# Nanobody design against a Micrococcales DUF6596 domain-containing protein

Target, the DUF6596 domain-containing protein: MLVAELLGDEPEAWGLAALLTFAQSRAPARASEPWPPIQEQDTALWDSRLIRQAEAFLHRAHRLGAPLGRFQLEAAIQSVHGDRKRTGRLDTGRLLQLYDGLIAVAPTQGAVAARAAVLAADK

Starting nanobody (the binder), numbered sequentially like the target: QVQLVESGGGLVQPGGSLRLSCAASGSVSSIYGMGWYRQAPGEQRESVASMTRDGTIKYADSVKGRFTISRDNAKNTVALQMNSLKPEDTAVYYCHAPTWEDDQPTLYWGQGTQVTVSS

In silico complex, binder last:
Amino acid sequence: MLVAELLGDEPEAWGLAALLTFAQSRAPARASEPWPPIQEQDTALWDSRLIRQAEAFLHRAHRLGAPLGRFQLEAAIQSVHGDRKRTGRLDTGRLLQLYDGLIAVAPTQGAVAARAAVLAADK
Amino acid sequence: QVQLVESGGGLVQPGGSLRLSCAASGSVSSIYGMGWYRQAPGEQRESVASMTRDGTIKYADSVKGRFTISRDNAKNTVALQMNSLKPEDTAVYYCHAPTWEDDQPTLYWGQGTQVTVSS
């Protein structure tokens, strides 16, 4: 029984489940000794079934509410990265919109730096 | 693609009222909720009010009892009635809408409308 299915209508609980499932989907890519940034990871090592499961959890969180909480926004950012396995491209416009939301809800130094890195790479 | 257009901002005296409106257009069936954030100069954007597709409403503590969010589903419009306005409510107000498009999460922002509360 999936823990997320027991959480019912708590959107941040579904968001956390998605975020953890995204992390699990990349576990094989983290087994290599230098741990590359997600943007540089070999997507062939990512588990497509877990990515789809994570996106299903995130979709349930999205359907339950706005505003998006911290875990939903973090998971949404991971979903954009995960789509690179399917498309080979990173949608930087979507990332910037999601980072604006994340910084509004949870303004961390890491989130601000990550957004700045996306802007720099987009040039 | 979704476009969000805010209107209704302006200059008002303390204690006054304003009504903001946000109209969504484009692929509006992908919208799961709509709401308002605000950003004062030198500050980070903060949530003000939101409504889910199912009608669940949330407000920031600083605006509870003074602001009311409402929705016109026929026009894909959300409004924010702002009563008893204070100088600290001065900010650019942004409409936002989380969506699910092409099996991917997306978040849209409007361009913002200025609200100034000044004596």

The effect of each substitution was inferred from predicted structures, so all structures and outcomes here were computed, not measured.

## Pro105Lys

Pro105Lys in CDR3 made predicted binding much weaker. The proline had rested against target Leu58, Ala76 and Ser79, and the variant could not be placed reliably. A charged side chain probably suited this largely nonpolar patch poorly.

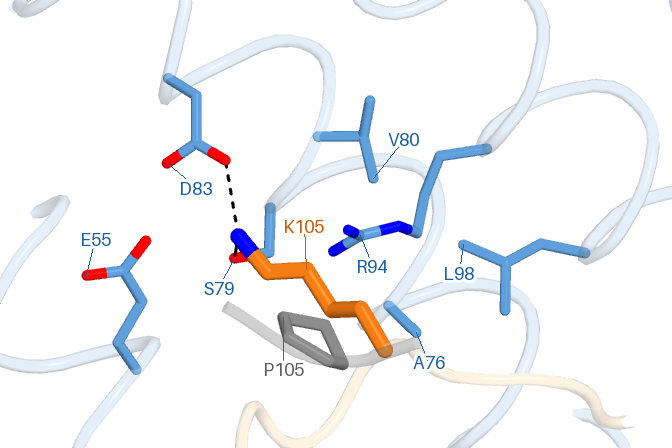
Pro105Lys near target Ala76, Ser79 and Leu98, with the old side chain gray, the new one orange and target residues blue. Only one of the repeated predictions is pictured each time, with dashes for its possible hydrogen bonds; a bond that most other predictions lack is treated as absent in the text.

## Gln104Tyr

Gln104Tyr was expected to hurt. This CDR3 glutamine had hydrogen-bonded to target Glu55 and Ser79 and lain against Asp83 and Arg94. The variant's position was uncertain, but a rigid ring may have been unable to reproduce the amide's bonds.

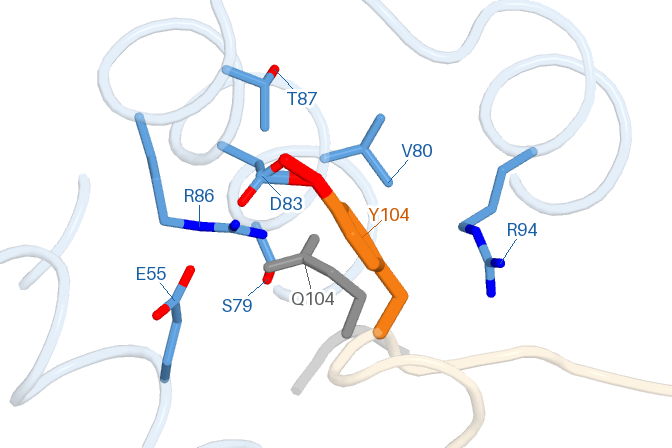
Gln104Tyr with target Glu55, Ser79, Asp83 and Arg94.

## Thr52Tyr + Trp100Glu

Thr52Tyr + Trp100Glu came out far behind in the prediction, with no dependable binding arrangement. In CDR2, Thr52 had touched target Gly65, while CDR3's Trp100 had covered target Glu55, Leu58, His59 and His62. Losing that broad ring and adding an acid near Glu55 could explain the drop, although neither substitution was tested alone.

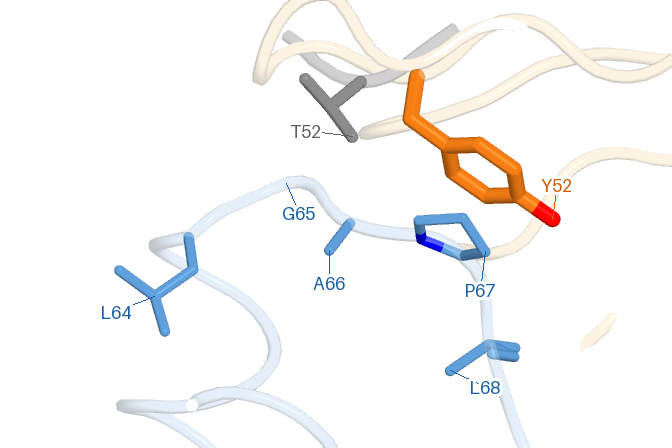
Thr52Tyr beside target Gly65, Ala66 and Pro67.

## Gln104Thr

Gln104Thr sharply reduced predicted binding and left the pose unresolved. Threonine is polar but short, so it may have failed to reach target Glu55 and Ser79. Together with the tyrosine result, this suggested that glutamine's length and amide both mattered.

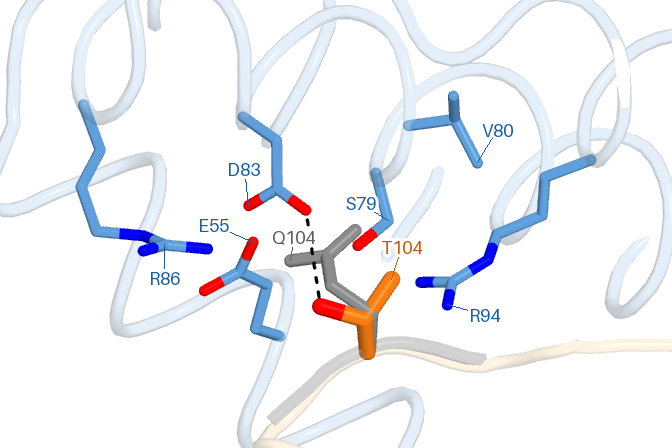
Gln104Thr near target Glu55, Ser79 and Arg94.

## Tyr32Lys + Thr106Asp

Predicted binding was much weaker with Tyr32Lys + Thr106Asp. CDR1's Tyr32 had hydrogen-bonded to target His59 and leaned on His59, His62 and Arg63, while CDR3's Thr106 had hydrogen-bonded to target Arg94. Lysine might have been repelled by Arg63, but without a credible pose the two effects could not be separated.

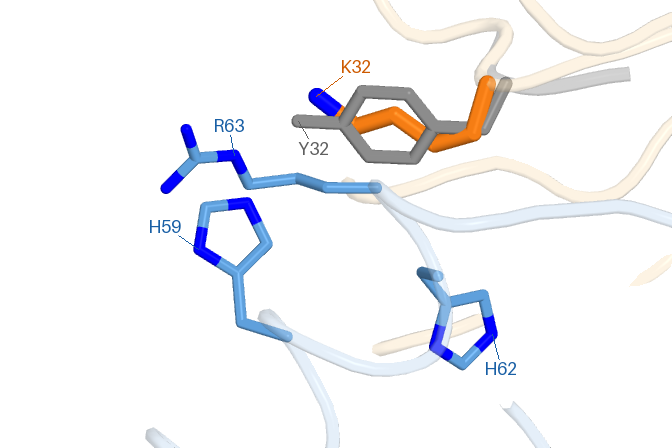
Tyr32Lys beside target His59, His62 and Arg63.

## Pro105Leu + Thr106Asp

Pro105Leu + Thr106Asp improved predicted binding and became the running best. Leu105 kept proline's contacts with target Leu58 and Ala76 and exchanged Ser79 for Leu68, giving it wholly nonpolar partners. Asp106 formed a salt bridge with target Arg94 in place of threonine's hydrogen bond. Elsewhere, binder Gln104 gained a bond to target Asp83, and binder Tyr32 lost hold of target His59 and Arg63.

Either substitution could have supplied the gain. The result also pointed to Lys32 as the likelier liability in the preceding variant.

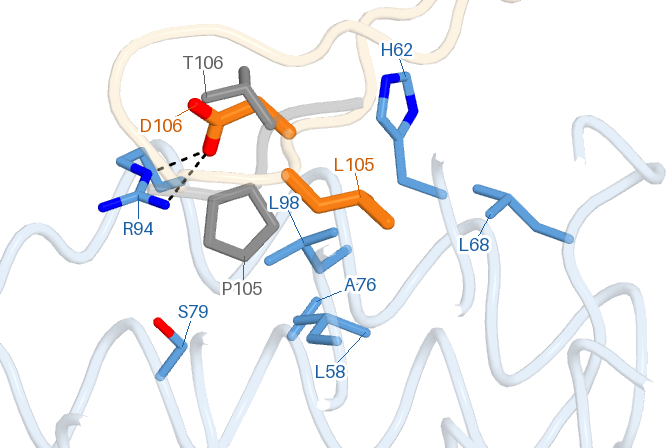
Pro105Leu + Thr106Asp with target Leu58, Leu68, Ala76 and Arg94.

## Asp103Tyr + Leu107Tyr

Asp103Tyr + Leu107Tyr, both in CDR3, was expected to hurt badly. Asp103 had only grazed target His59, and Leu107 had lightly touched target Leu73, Gln97, Leu98 and Gly101. Those faint contacts did not explain the loss. The rings may have crowded the interface, though the variant's pose was too uncertain to tell.

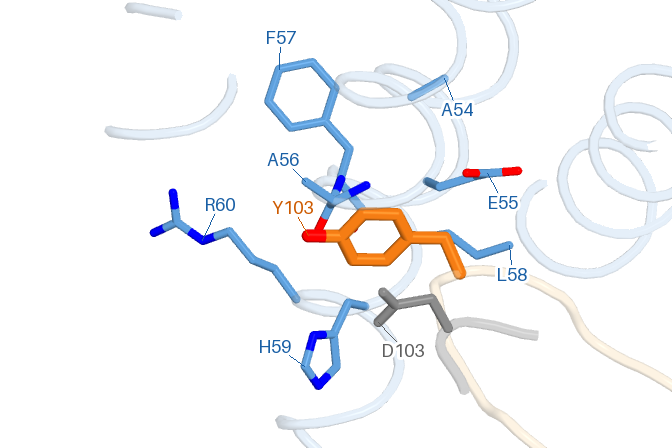
Asp103Tyr, laid onto the earlier design's pose, near target Glu55, Leu58 and His59.

## Thr52Leu

Predicted binding was stronger with Thr52Leu, which joined the running best. Threonine had by then only brushed target Ala66 and Pro67, whereas leucine packed against Ala66. The longer nonpolar side chain plausibly fitted this loop better, even though binder Lys58 lost its contact with target Pro67.

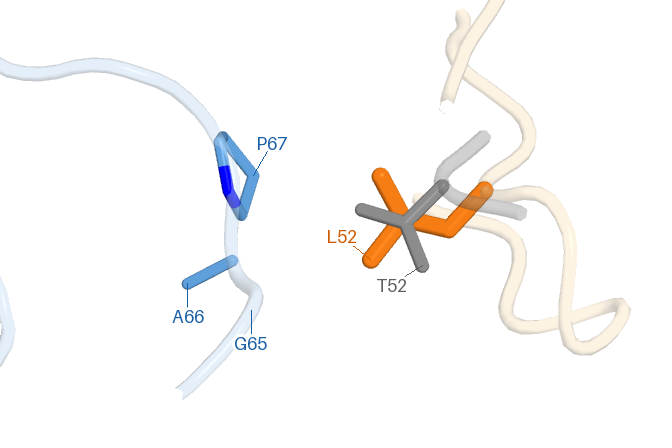
Thr52Leu against target Gly65, Ala66 and Pro67.

## Pro98Arg + Thr99Ser

Pro98Arg + Thr99Ser in CDR3 came out far ahead in the prediction, and both substitutions were carried forward. Proline had touched target Leu68. Arginine instead lay along target His62 and Gly65 and hydrogen-bonded to the His62 backbone, near a helix end where exposed carbonyls suit a positive side chain. Ser99 just reached His62, whereas threonine had made no consistent contact.

The binder also shifted. Its Tyr32 regained target Arg63 and bonded to that residue's backbone, and its framework Tyr37 left target Ala104 and bonded to the Leu68 backbone. Binder Leu105 lost target Leu58. The contacts favored Arg98 as the main cause, but no variant isolated it.

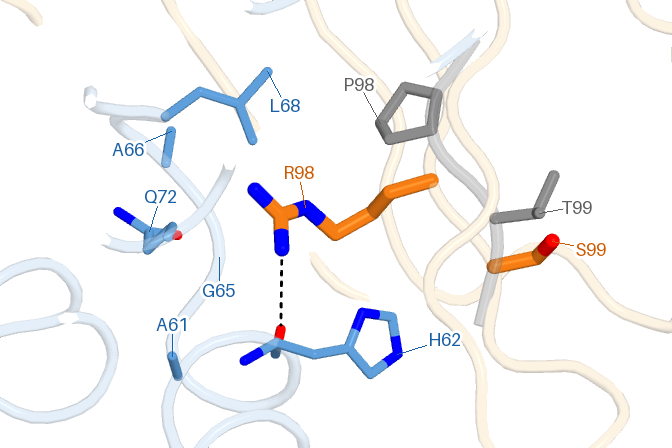
Pro98Arg + Thr99Ser with target His62, Gly65 and Leu68.

## Trp100Lys

Trp100Lys greatly weakened predicted binding. Lysine hydrogen-bonded to target His59 but gave up the ring's packing on Leu58, His59 and His62. Binder Tyr32 also came away from target Arg63. As the earlier glutamate had hinted, this helix face seemed to need a broad nonpolar surface more than a charged partner.

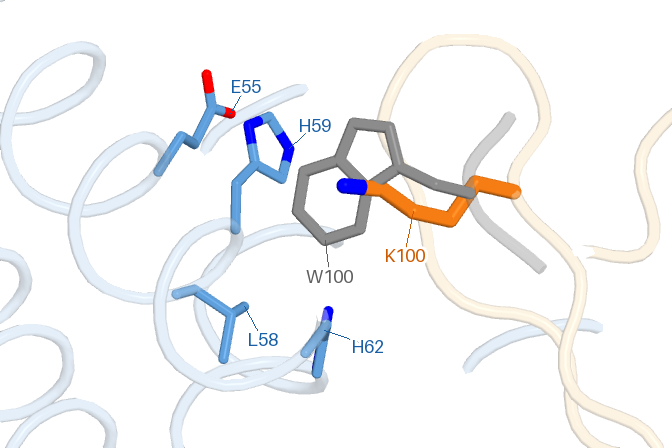
Trp100Lys over target Leu58, His59 and His62.

## Ser50Tyr + Leu52Tyr

The CDR2 pair Ser50Tyr + Leu52Tyr fell far behind in the prediction. Ser50 had skimmed target Ala66, and Leu52 now sat only loosely by target Arg63, Leu64 and Gly65. Tyr52 packed on Ala66, but Tyr50 found no lasting partner. The added bulk may have displaced the binder, since its Tyr32 and Tyr37 lost their packing on target Arg63 and Leu68, respectively.

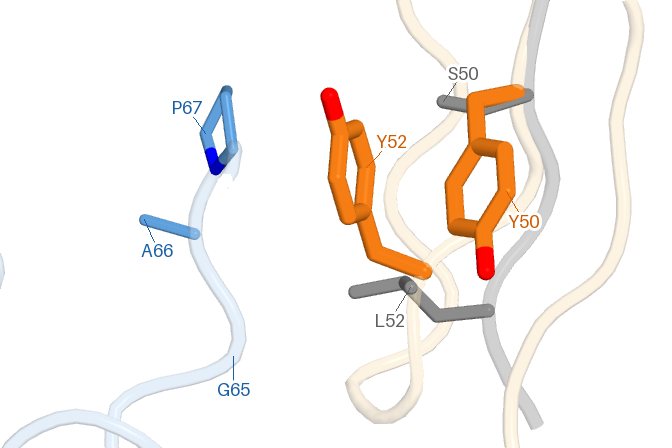
Ser50Tyr + Leu52Tyr near target Gly65, Ala66 and Pro67, with the old binder laid onto the new pose.

## Asp106Ser

Asp106Ser left predicted binding essentially unchanged, and the running best kept aspartate. Serine replaced the salt bridge to target Arg94 with a hydrogen bond, while binder Asp102 took over the charge pairing. Binder Asp103 also no longer sat close to the like-charged target Glu55. These adjustments may have made the charge at position 106 dispensable.

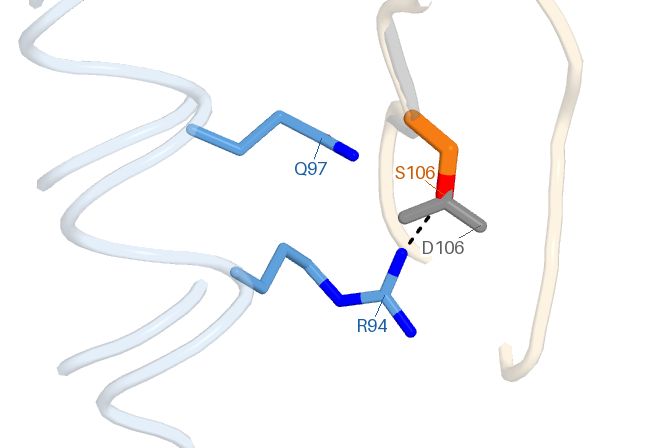
Asp106Ser with target Arg94 and Gln97.

## Lys58Ile + Leu107Ile

Lys58Ile + Leu107Ile strongly reduced predicted binding. CDR2's Lys58 had hydrogen-bonded to the backbone of target Leu64 and Ala66, which isoleucine's side chain cannot do. Ile107 kept leucine's packing on target Leu68 and Leu98 and added Leu73, but lacked its backbone bond to Gln97. Binder Tyr32 lost target Arg63 as well. Missing hydrogen bonds at either substituted position could have outweighed the extra packing.

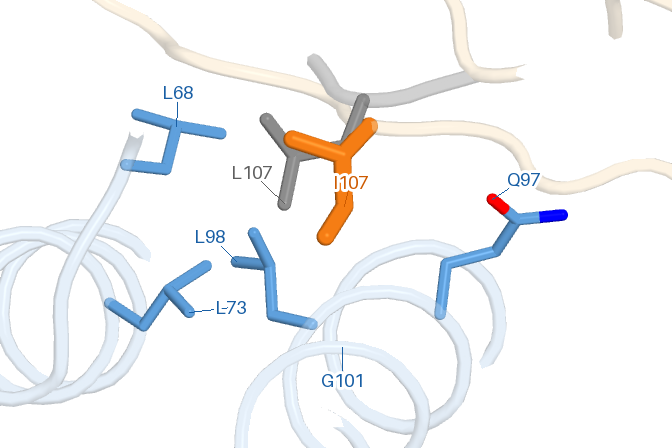
Leu107Ile among target Leu68, Leu73, Gln97 and Leu98.

## Tyr32Gln + Leu107Lys

With Tyr32Gln + Leu107Lys, predicted binding was far weaker and no trustworthy pose emerged. Tyr32 had packed on target His62 and Arg63 and bonded to both the backbone and side chain of Arg63. Leu107 had nestled against target Leu68 and Leu98. Removing the ring or putting a charge among leucines could each have been costly.

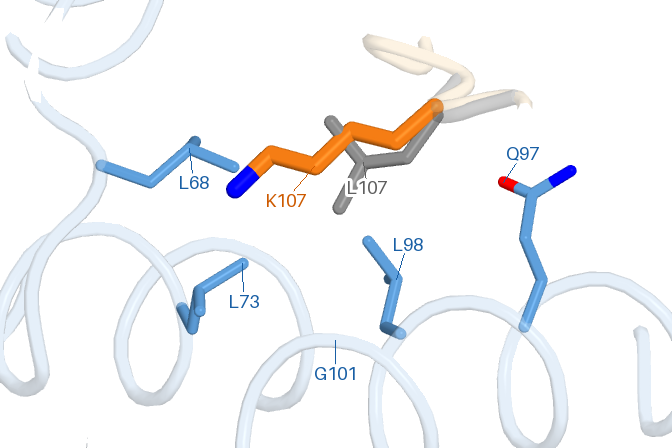
Leu107Lys, laid onto the earlier design's pose, near target Leu68, Leu73 and Leu98.

## Ser99Lys + Tyr108Met

Ser99Lys + Tyr108Met in CDR3 was expected to hurt substantially. Before and after, position 99 made only slight contact with target His62, and position 108 with target Gln97, so direct contacts offered no explanation. The loop may have been disturbed: binder Gln104 traded bonds to target Ser79 and Val80 for one to Arg94, and binder Leu105 lost target Leu98.

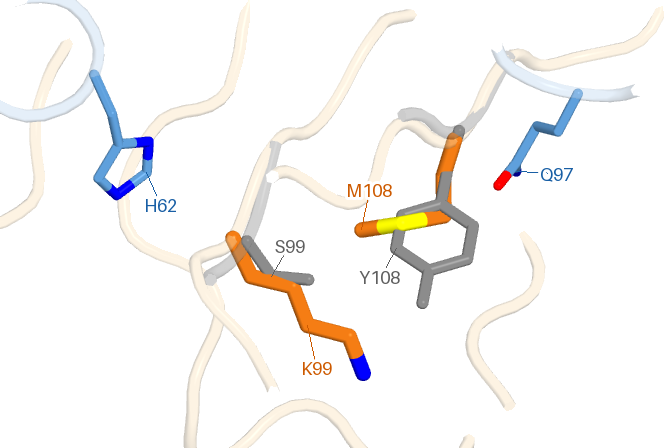
Ser99Lys + Tyr108Met beside target His62 and Gln97.

## Gln104Leu

Predicted binding dropped steeply with Gln104Leu. Leucine retained packing on target Ser79, Val80 and Arg94 and added Asp83, but could not replace glutamine's bonds to the Ser79 side chain and the Ser79 and Val80 backbone. Binder Tyr32 and Arg98 also lost their bonds to the target backbone. Filling this polar site was apparently not enough.

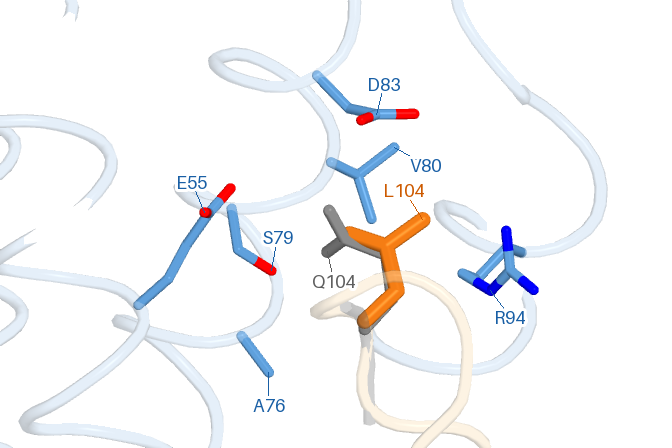
Gln104Leu with target Ser79, Val80, Asp83 and Arg94.

## Ser50Ile + Asp106Trp

Ser50Ile + Asp106Trp came out behind in the prediction. Ile50 lost serine's faint contact with target Ala66, and Trp106 lay against target Arg94 without a salt bridge. The pose shifted, and although binder Gln104 gained bonds to target Asp83 and Arg94, binder Tyr32 and Tyr37 lost theirs to the target backbone. Since Ser106 had been tolerated, added bulk at either position seemed a likelier cause than the lost charge.

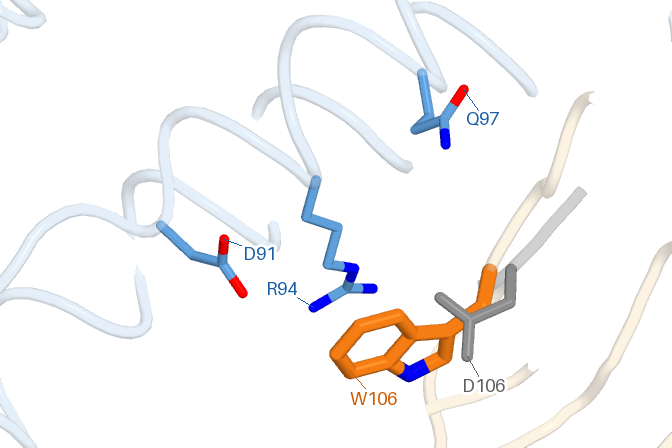
Asp106Trp near target Asp91, Arg94 and Gln97.

## The best design

The best design carried Thr52Leu + Pro98Arg + Thr99Ser + Pro105Leu + Thr106Asp. Its predicted binding was much stronger than that of the starting nanobody, and its interface was modelled with confidence.

Final sequence: QVQLVESGGGLVQPGGSLRLSCAASGSVSSIYGMGWYRQAPGEQRESVASMLRDGTIKYADSVKGRFTISRDNAKNTVALQMNSLKPEDTAVYYCHARSWEDDQLDLYWGQGTQVTVSS

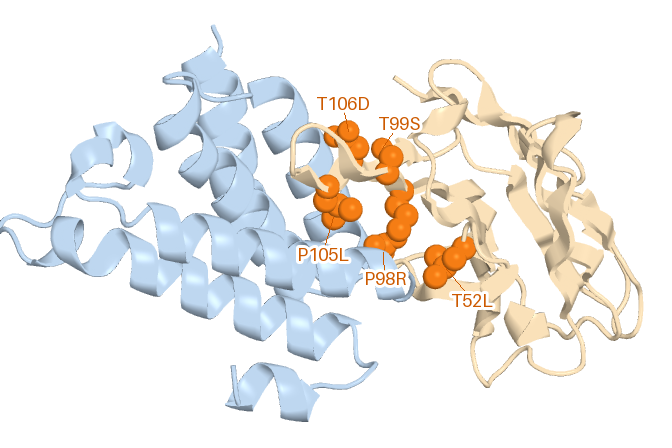
The final complex, with the target pale blue, the binder pale orange and the side chains that differ from the start as orange spheres.

## What the predictions favored

CDR3 carried most of the interface, and single substitutions gave the clearest lessons there. The predictions favored a broad aromatic ring at binder position 100, over target Leu58, His59 and His62, and glutamine at 104, bonding to target Ser79 and Val80. Position 106 accepted a small polar partner for target Arg94, either aspartate or serine. In CDR2, leucine beat threonine at 52, beside the target's Gly65–Pro67 loop.

Paired substitutions suggested, less firmly, leucines at binder positions 105 and 107 for the nonpolar patch around target Leu68, Ala76 and Leu98. They also favored Tyr32, Arg98 and Lys58 on the binder, all hydrogen-bonding to the target backbone from His62 to Ala66. Framework residues Tyr37, Gln44, Arg45, Ser47 and Trp109 added contacts around target Pro67, Leu68 and Ala104–Pro107, but were never varied.

The predictions argued against lysine at binder positions 100 and 105, and against tyrosine, threonine or leucine at 104. Bulk at 50, tyrosine at 52, and replacements for Tyr32 or Leu107 appeared only in pairs that came out behind. Many variants with weaker predicted binding also lost the contact between binder Tyr32 and target Arg63, so a local gain was best judged alongside the rest of the interface.